# Mutating a nanobody against ribose-phosphate diphosphokinase

The binder covers a patch of an ecdysozoan ribose-phosphate diphosphokinase made of a helix, neighboring β-strands and adjoining loops. Hydrophobic side chains lie along the strands, with charged ones around them. All structures here are computer models, and each effect on binding is estimated from them, not measured.

Target sequence: GFFDIPVDNLYAEPAVLKWIKENIPEWRNSIIVSPDAGGAKRVTSIADRLNVEFALIHKERKKANEVSSMVLVGDVKDRVAILVDDMADTCGTICHAAEKLMDAGATKVYAILTHGIFSGPAISRINNACFEAVVVTNTIPQDGHMRDCPKIQINMEHFLSIG

Starting nanobody: QVQLQESGGGLVQAGGSLRLSCAAAGRTSGIIMVGWFRQAPGKEREFVGTMLWRSGSTYYADSVKGRFIISRDNAKNTVYLQMNSLKPEDTAVYYCAALSMDGDTNEPYDYWGQGTQVTVSS

In silico complex, binder last:
């Protein structure tokens, strides 16, 4: 069926903050990470509310037909990295982002997403990636995904607080 | 609104140095990051480097890393691009761009300057 979910990331922010504080014991030693420059406002707002720093993963285009590389701006060493994004479909980007964060010295990586579409190779990619958890909201049914991927969790606070 | 104005461009010989300025005016308190871009004739706009405003953390494209330095003047709302060891392939119009909390973003940057020409001769 058709599921039109009018959830704005700004409306989800309190649920994200609550989930982080309740489920990540070392959240005061975290850094909020956007997997692209487009999400910088969202992660800055969350980082400000938690009184932690933020970082950005930036795509570098070297030549017209060259594959883009992902580059981290910000210092994640010895911190818990929390990727925040509005959507993931096949999950190549967020899984590559998690790898970059671990390589840069993050101690754990979480992903918090509004829309977990998780099509194609997504579940396989998440299962093989270095996520502590991948947290999604109630935008798309997740029962099958959760059966096939124990890392996927639902943020029930967001589901209950959508007015 | 944020208004950006680049300056400091010009003609320079290969191996030389040039410092570009990006002066920000208007509602500057919400600036999240400032990036530098360049565009040579007939080419797509190319990323040069960026600075996260809060932390001062920087990142540079491989083509300029080690030669270009982004900095800012806290008192003047001005971001600089120090360009050293210039090469003819650095010839381009250079733009600064800002992402701000008060901008309407479907794009990575909300505000763009008009650009300043840098020409590096052999």
């Amino acid at each position: 069926g058709f599921f039109d979910i009018p959830v704005d990331n700004l409306y989800a922010e309190p649920a994200v903050l609550k989930w982080i504080k309740e489920n990540i014991p070392e959240w005061r030693n975290s850094i909020i990470v956007s997997p692209d420059a487009g999400g910088a406002k969202r992660v800055t707002s969350i980082a400000d509310r938690l009184n932690v720093e933020f970082a950005l993963i930036h795509k570098e285009r070297k030549k017209a037909n060259e594959v883009s590389s992902m580059v981290l701006v910000g210092d994640v060493k010895d911190r818990v990295a929390i990727l925040v994004d509005d959507m993931a479909d096949t999950c190549g980007t967020i899984c590559h982002a998690a790898e970059k964060l671990m390589d840069a010295g993050a101690t754990k990586v979480y992903a918090i997403l509004t829309h977990g579409i998780f099509s194609g190779p997504a579940i396989s990619r998440i299962n093989n990636a270095c996520f502590e958890a991948v947290v999604v909201t109630n935008t798309i049914p997740q029962d099958g995904h959760m059966r096939d991927c124990p890392k996927i969790q639902i943020n029930m606070e967001h589901f209950l607080s959508i007015g | 609104q944020v208004q950006l104005q680049e300056s400091g461009g010009g003609l320079v010989q290969a191996g030389g140095s040039l410092r570009l300025s990006c002066a920000a005016a208007g509602r500057t308190s919400g600036i999240i990051m400032v990036g530098w871009f360049r565009q040579a004739p007939g080419k797509e706009r190319e990323f040069v480097g960026t600075m996260l405003w809060r932390s001062g953390s920087t990142y540079y494209a491989d083509s300029v890393k080690g030669r270009f330095i982004i900095s800012r003047d806290n008192a003047k709302n001005t971001v600089y691009l120090q360009m050293n060891s210039l090469k003819p392939e650095d010839t381009a119009v250079y733009y600064c761009a800002a992402l701000s909390m008060d901008g309407d973003t479907n794009e990575p940057y909300d505000y763009w300057g008009q650009g300043t020409q840098v020409t590096v001769s052999s």

Numbering runs sequentially along each chain, not by an antibody scheme. Mutations are always in the nanobody, and each step is compared with the working design, the best so far.

## L52I/S57R/Y59R/D110F

In CDR2, Leu52 rests on target Phe54 and Val73, and Ser57 grazes Val73 and Gly74. Tyr59 lies against target His58, Val71 and Val73 and hydrogen-bonds to Glu60, while CDR3's Asp110 pairs with target Lys41.

The predicted effect is neutral, so the starting design stays. The nanobody docks differently, with Arg59 pairing with target Glu53 and Phe110 taking over the patch Tyr59 covered. New contacts seem merely to replace old ones.

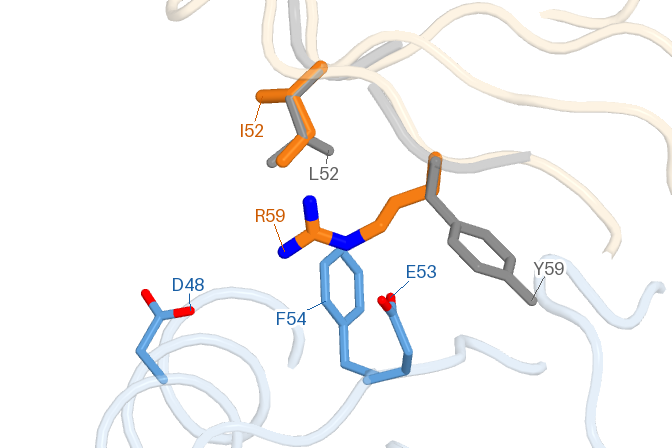
Y59R and L52I near target Asp48, Glu53 and Phe54 (blue), with old side chains (gray) laid onto the new pose and new ones in orange. Here and below, any dashes link polar atoms that lie close in one sampled model; the text follows the consensus of the predictions, so the two can differ.

## L52Y/Y59F/D110P

Leu52 and Tyr59 again give up their places on the target strands, and Asp110 its partner, target Lys41.

This variant is a poorer predicted binder, with no reliable pose. Phenylalanine lacks the hydroxyl and proline the charge, so lost polar bonds may contribute.

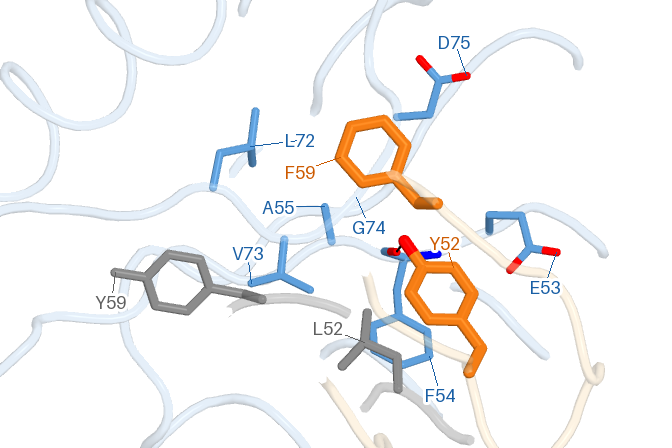
L52Y and Y59F near target Phe54 and Val73.

## S57M/M101D/T105D

Ser57 skims target Val73 and Gly74. In CDR3, Met101 lies on target Lys41 and Thr44, and Thr105 brushes Lys41.

The set is predicted to be harmful, and the docking is uncertain. Acids beside a lysine look attractive, but aspartate may be too short and polar to replace methionine's packing.

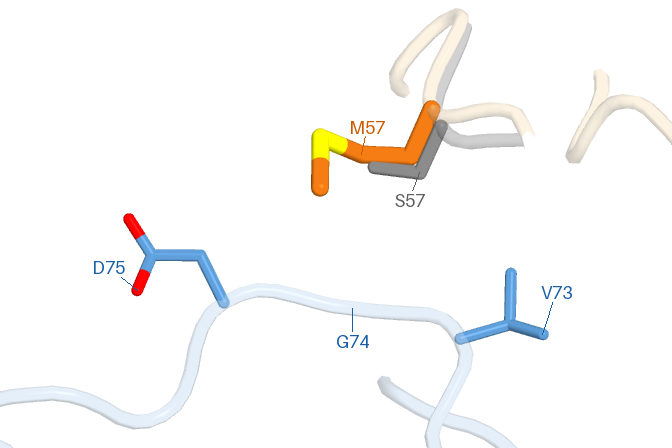
S57M beside target Val73, Gly74 and Asp75.

## I32L/T50S/T58A/M101Y

Ile32 of CDR1 contacts target Lys41 and Phe54. Thr50 and Thr58 of CDR2 only skim target Val73, and Met101 sits on the helix.

The predicted effect is strongly positive, and this becomes the working design. Leu32 bridges target Ala40, Thr44 and Phe54, Ser50 hydrogen-bonds to target His58, and Tyr101 lies on target Lys41, though Tyr59 loses its hydrogen bond. Leucine may fit better between helix and strand, but the four mutations share the credit.

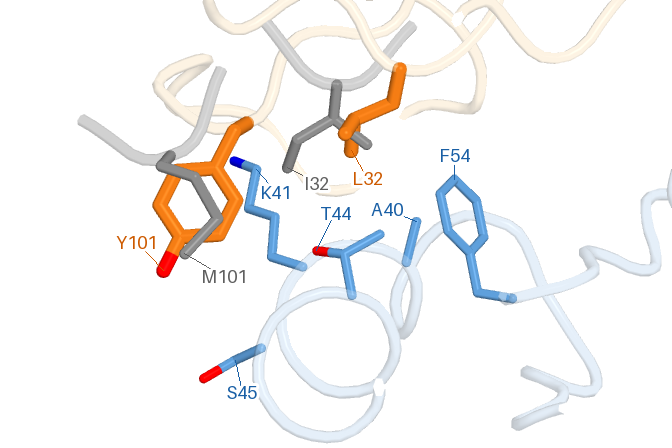
I32L and M101Y with target Ala40, Lys41, Thr44 and Phe54.

## L32Y/Y101F/N106E

Leu32 spans target Ala40, Thr44 and Phe54, Tyr101 covers target Lys41, and CDR3's Asn106 has no lasting partner.

The variant is far inferior by the score and cannot be placed reliably. Tyrosine may be too bulky at position 32, though the hydroxyl removed at 101 could also matter.

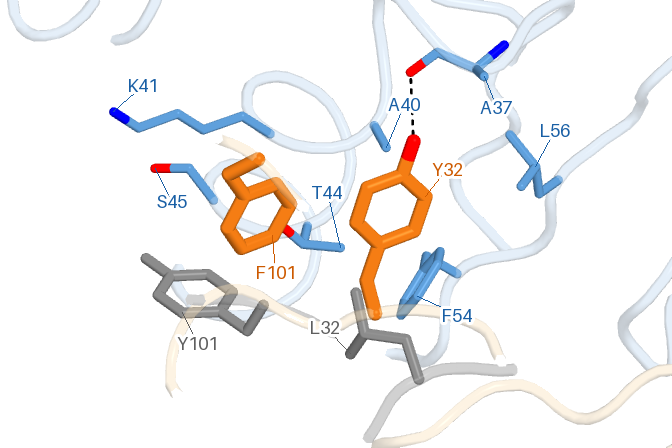
L32Y and Y101F near target Ala40, Lys41 and Phe54.

## L32I/M33L/S50T

Beside the bridging Leu32, Met33 rests on target Leu56 and His58, and Ser50 hydrogen-bonds to that histidine.

Conservative as they are, these mutations are predicted to be very damaging. No trustworthy pose emerges, so contacts cannot identify the cause.

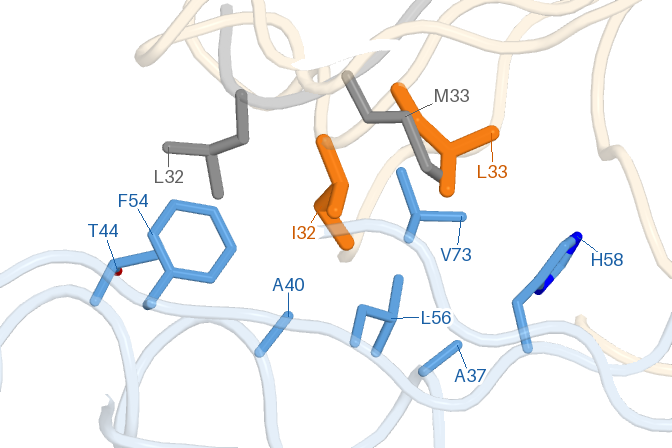
L32I and M33L near target Phe54, Leu56 and His58.

## L52H/L99I/P108N

Leu52 covers target Phe54 and Val73. In CDR3, Leu99 grazes target Ala40 and Leu56, and Pro108 grazes Ala37.

The result is a much poorer predicted binder whose placement is unresolved. Polar histidine plausibly suits the hydrophobic patch less well than leucine.

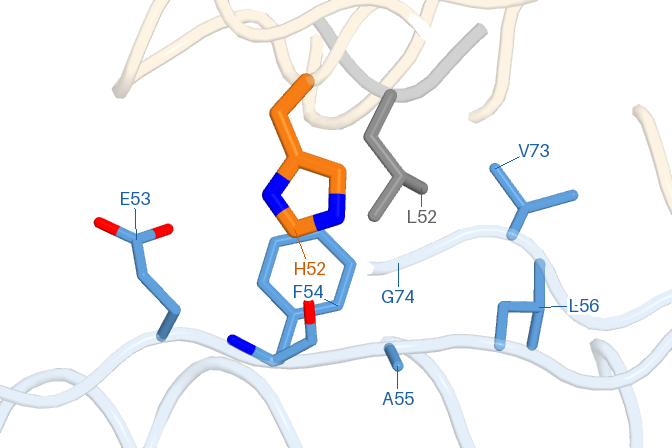
L52H near target Phe54, Leu56 and Val73.

## L32I/M33I/S50T/N106Y

Leu32 and Met33 pack across the target's helix and strand, Ser50 bonds to target His58, and Asn106 lacks a steady contact.

The predicted effect is sharply negative, with no dependable pose. Adjacent β-branched isoleucines, bulky near the backbone, may fit this surface awkwardly.

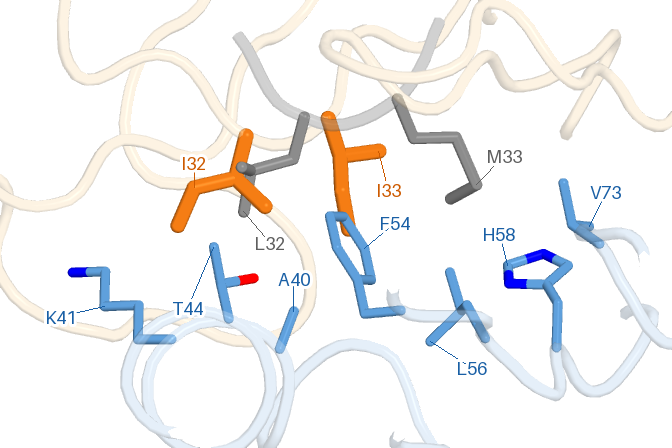
L32I and M33I near target Ala40, Phe54 and Leu56.

## S50K/A58Y

Two small CDR2 residues grow: Ser50, bonded to target His58, and Ala58, which skims target Val73.

The pair is predicted to be very harmful, and the model settles on no clear arrangement. Crowding, or burial of the lysine's charge, could be responsible.

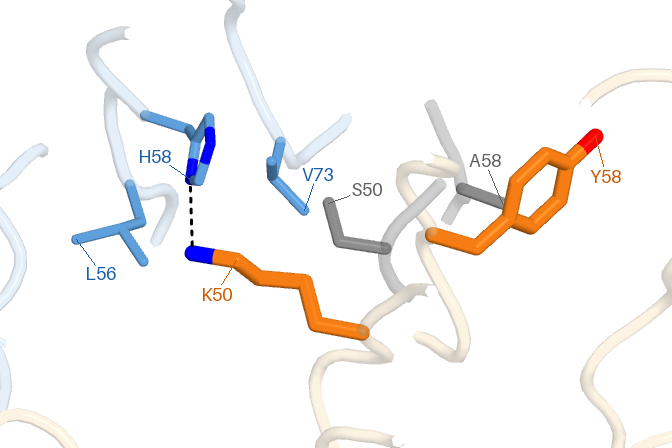
S50K and A58Y near target Leu56, His58 and Val73.

## L32I/M33R/S50T

Met33, on target Leu56 and His58, becomes charged, while the bridging Leu32 and hydrogen-bonded Ser50 gain β-branches.

This variant scores far below the working design and has no reliable pose. Arginine may be unwelcome against leucine, but L32I/S50T has now fared badly with three different residues at 33, which casts suspicion on that pair.

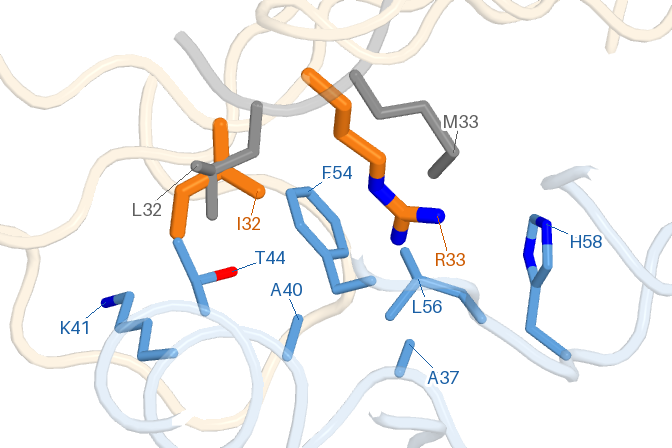
L32I and M33R near target Phe54, Leu56 and His58.

## M33L/T105H/N106D

Met33 contacts target Leu56 and His58, Thr105 brushes target Lys41, and Asn106 has no regular partner.

The set is predicted to be highly advantageous and is carried forward. Leu33 adds target Val73 to its contacts, His105 meets target Gly38, and Asp106 stays free. Leu32 shifts from target Thr44 toward Ala37 and Leu56, while Ser50 loses its hydrogen bond. The paired leucines probably cover the hydrophobic strands better, and M33L's earlier poor showing seems to reflect its companions.

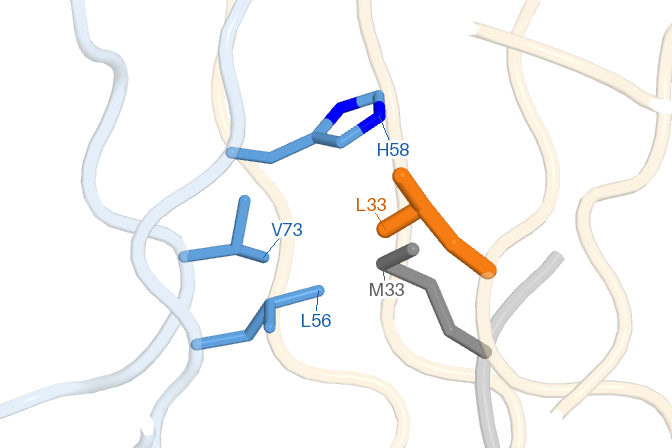
M33L against target Leu56, His58 and Val73.

## L33F/S50L/L52M/L99S

Leu33 and Leu52 share target Leu56 and Val73, and also reach His58 and Phe54, respectively. Ser50 skims target Val73, and Leu99 rests on target His58.

The variant is markedly inferior by the score. In an altered pose, Leu50 gains target Val73, but Phe33 and Ser99 leave target His58 and Met52 leaves Leu56. Shape appears to matter more here than added hydrophobic bulk.

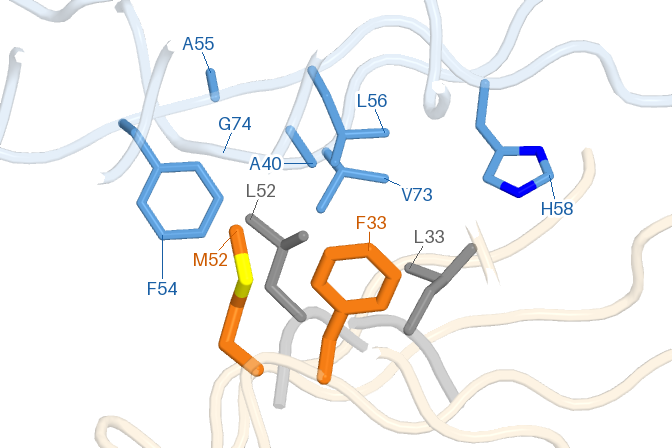
L52M and L33F with target Ala40, Phe54, Leu56 and Val73.

## S50T/P108E

Ser50 lightly touches target Val73, and the backbone of Pro108 hydrogen-bonds to target His58.

The pair is predicted to be helpful and enters the working design. Thr50 remains marginal, whereas Glu108 forms a salt bridge with target Arg61, the likelier source of the gain. Neighboring Glu107 bonds to the backbone of target Ala37, though it also nears the like-charged Asp36. With threonine acceptable at 50, L32I looks the more probable earlier culprit.

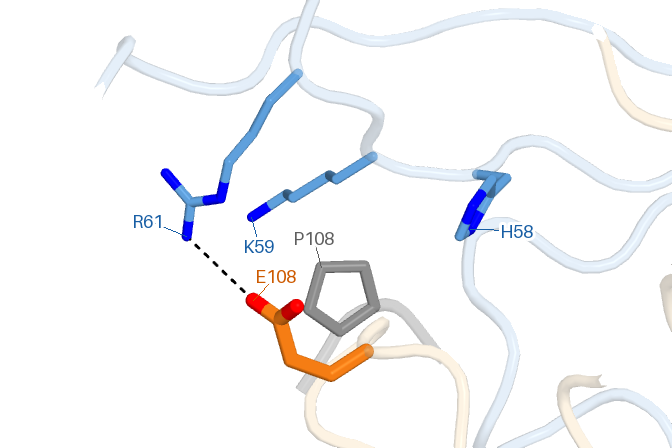
P108E near target His58, Lys59 and Arg61.

## L33M/Y101M/E108P

Three positions return to their starting residues. Leu33 lies on target Leu56 and His58, Tyr101 spans target Ala40, Lys41 and Thr44, and Glu108 pairs with target Arg61.

The predicted effect is strongly negative. Met33 keeps only target Leu56, Met101 only Lys41, and the salt bridge disappears. Even the unchanged Leu32 loses target Ala37, Phe54 and Leu56, suggesting that these residues hold one another in place.

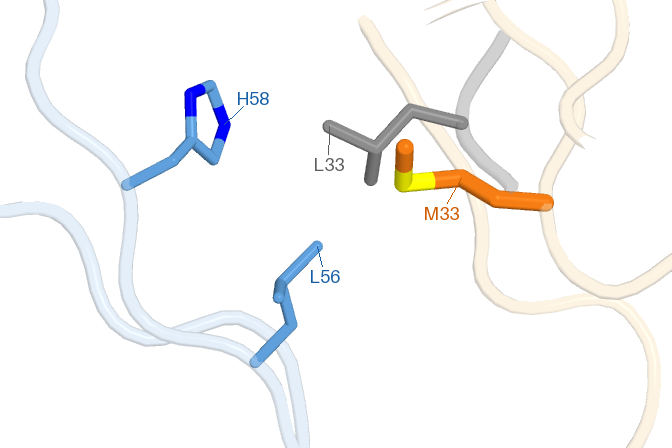
L33M beside target Leu56 and His58.

## L52R/R54L

Leu52 covers target Phe54, Leu56 and Val73. Its CDR2 neighbor Arg54 lies along target Thr44 and Phe54 and pairs with Asp48.

The swap yields a far poorer predicted binder with no credible pose. It probably mismatches both sites, putting charge on a hydrophobic patch and leucine by an acid.

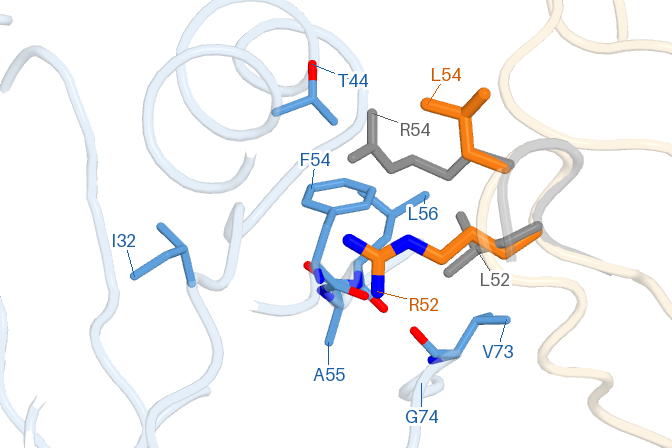
L52R and R54L, laid onto the earlier pose, near target Thr44, Phe54 and Val73.

## Y101S/E108Y

Tyr101 covers the target helix at Ala40, Lys41 and Thr44, and Glu108 pairs with target Arg61.

These mutations are predicted to be severely damaging. The pose shifts, with Ser101 holding only target Lys41 and Tyr108 turning to target Ala37 and His58. A new hydrogen bond to that histidine apparently cannot repay the lost salt bridge and helix coverage.

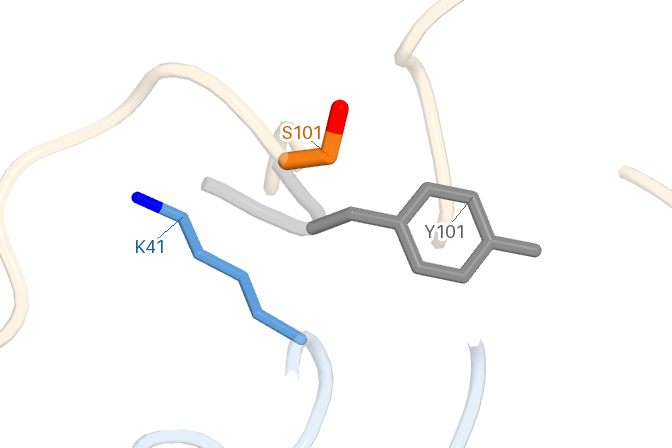
Y101S beside target Lys41, with the old binder laid onto the new pose.

## What the target wants from a binder

The best design carries I32L/M33L/T58A/M101Y/T105H/N106D/P108E. It is a far better predicted binder than the start, and its interface is modelled with confidence.

Final nanobody: QVQLQESGGGLVQAGGSLRLSCAAAGRTSGILLVGWFRQAPGKEREFVGTMLWRSGSAYYADSVKGRFIISRDNAKNTVYLQMNSLKPEDTAVYYCAALSYDGDHDEEYDYWGQGTQVTVSS

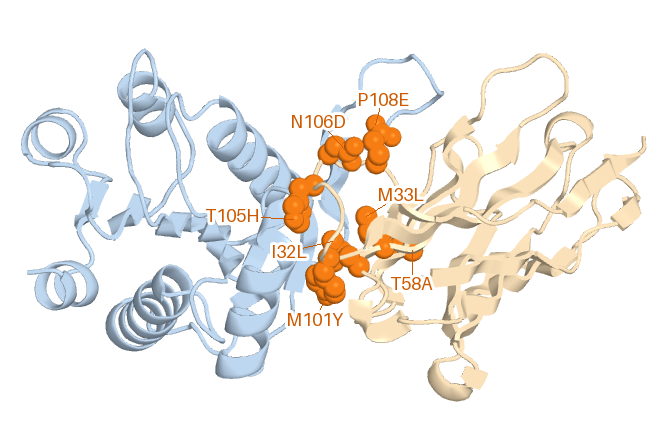
The final complex, with the target pale blue, the binder pale orange and side chains that differ from the start as orange spheres.

The predictions favor a hydrophobic center, with leucines at binder positions 32, 33 and 52 covering target Ala40, Phe54, Leu56 and Val73. Tyrosine at 101 suits the helix, and a small residue, serine or threonine, suits 50.

Around that center they favor complementary charges: binder Arg54 with target Asp48, binder Asp102 with target Lys41, and binder Glu108 with target Arg61. Framework residues 45 to 47 also hold the target loop from Lys62 to Ala64, though they are never varied.

The predictions discourage β-branched or aromatic residues at 32 and 33, charged or polar ones in the center, bulk at 50, and shrinking Tyr101. Because mutations always come in groups, these preferences for single positions remain inferences.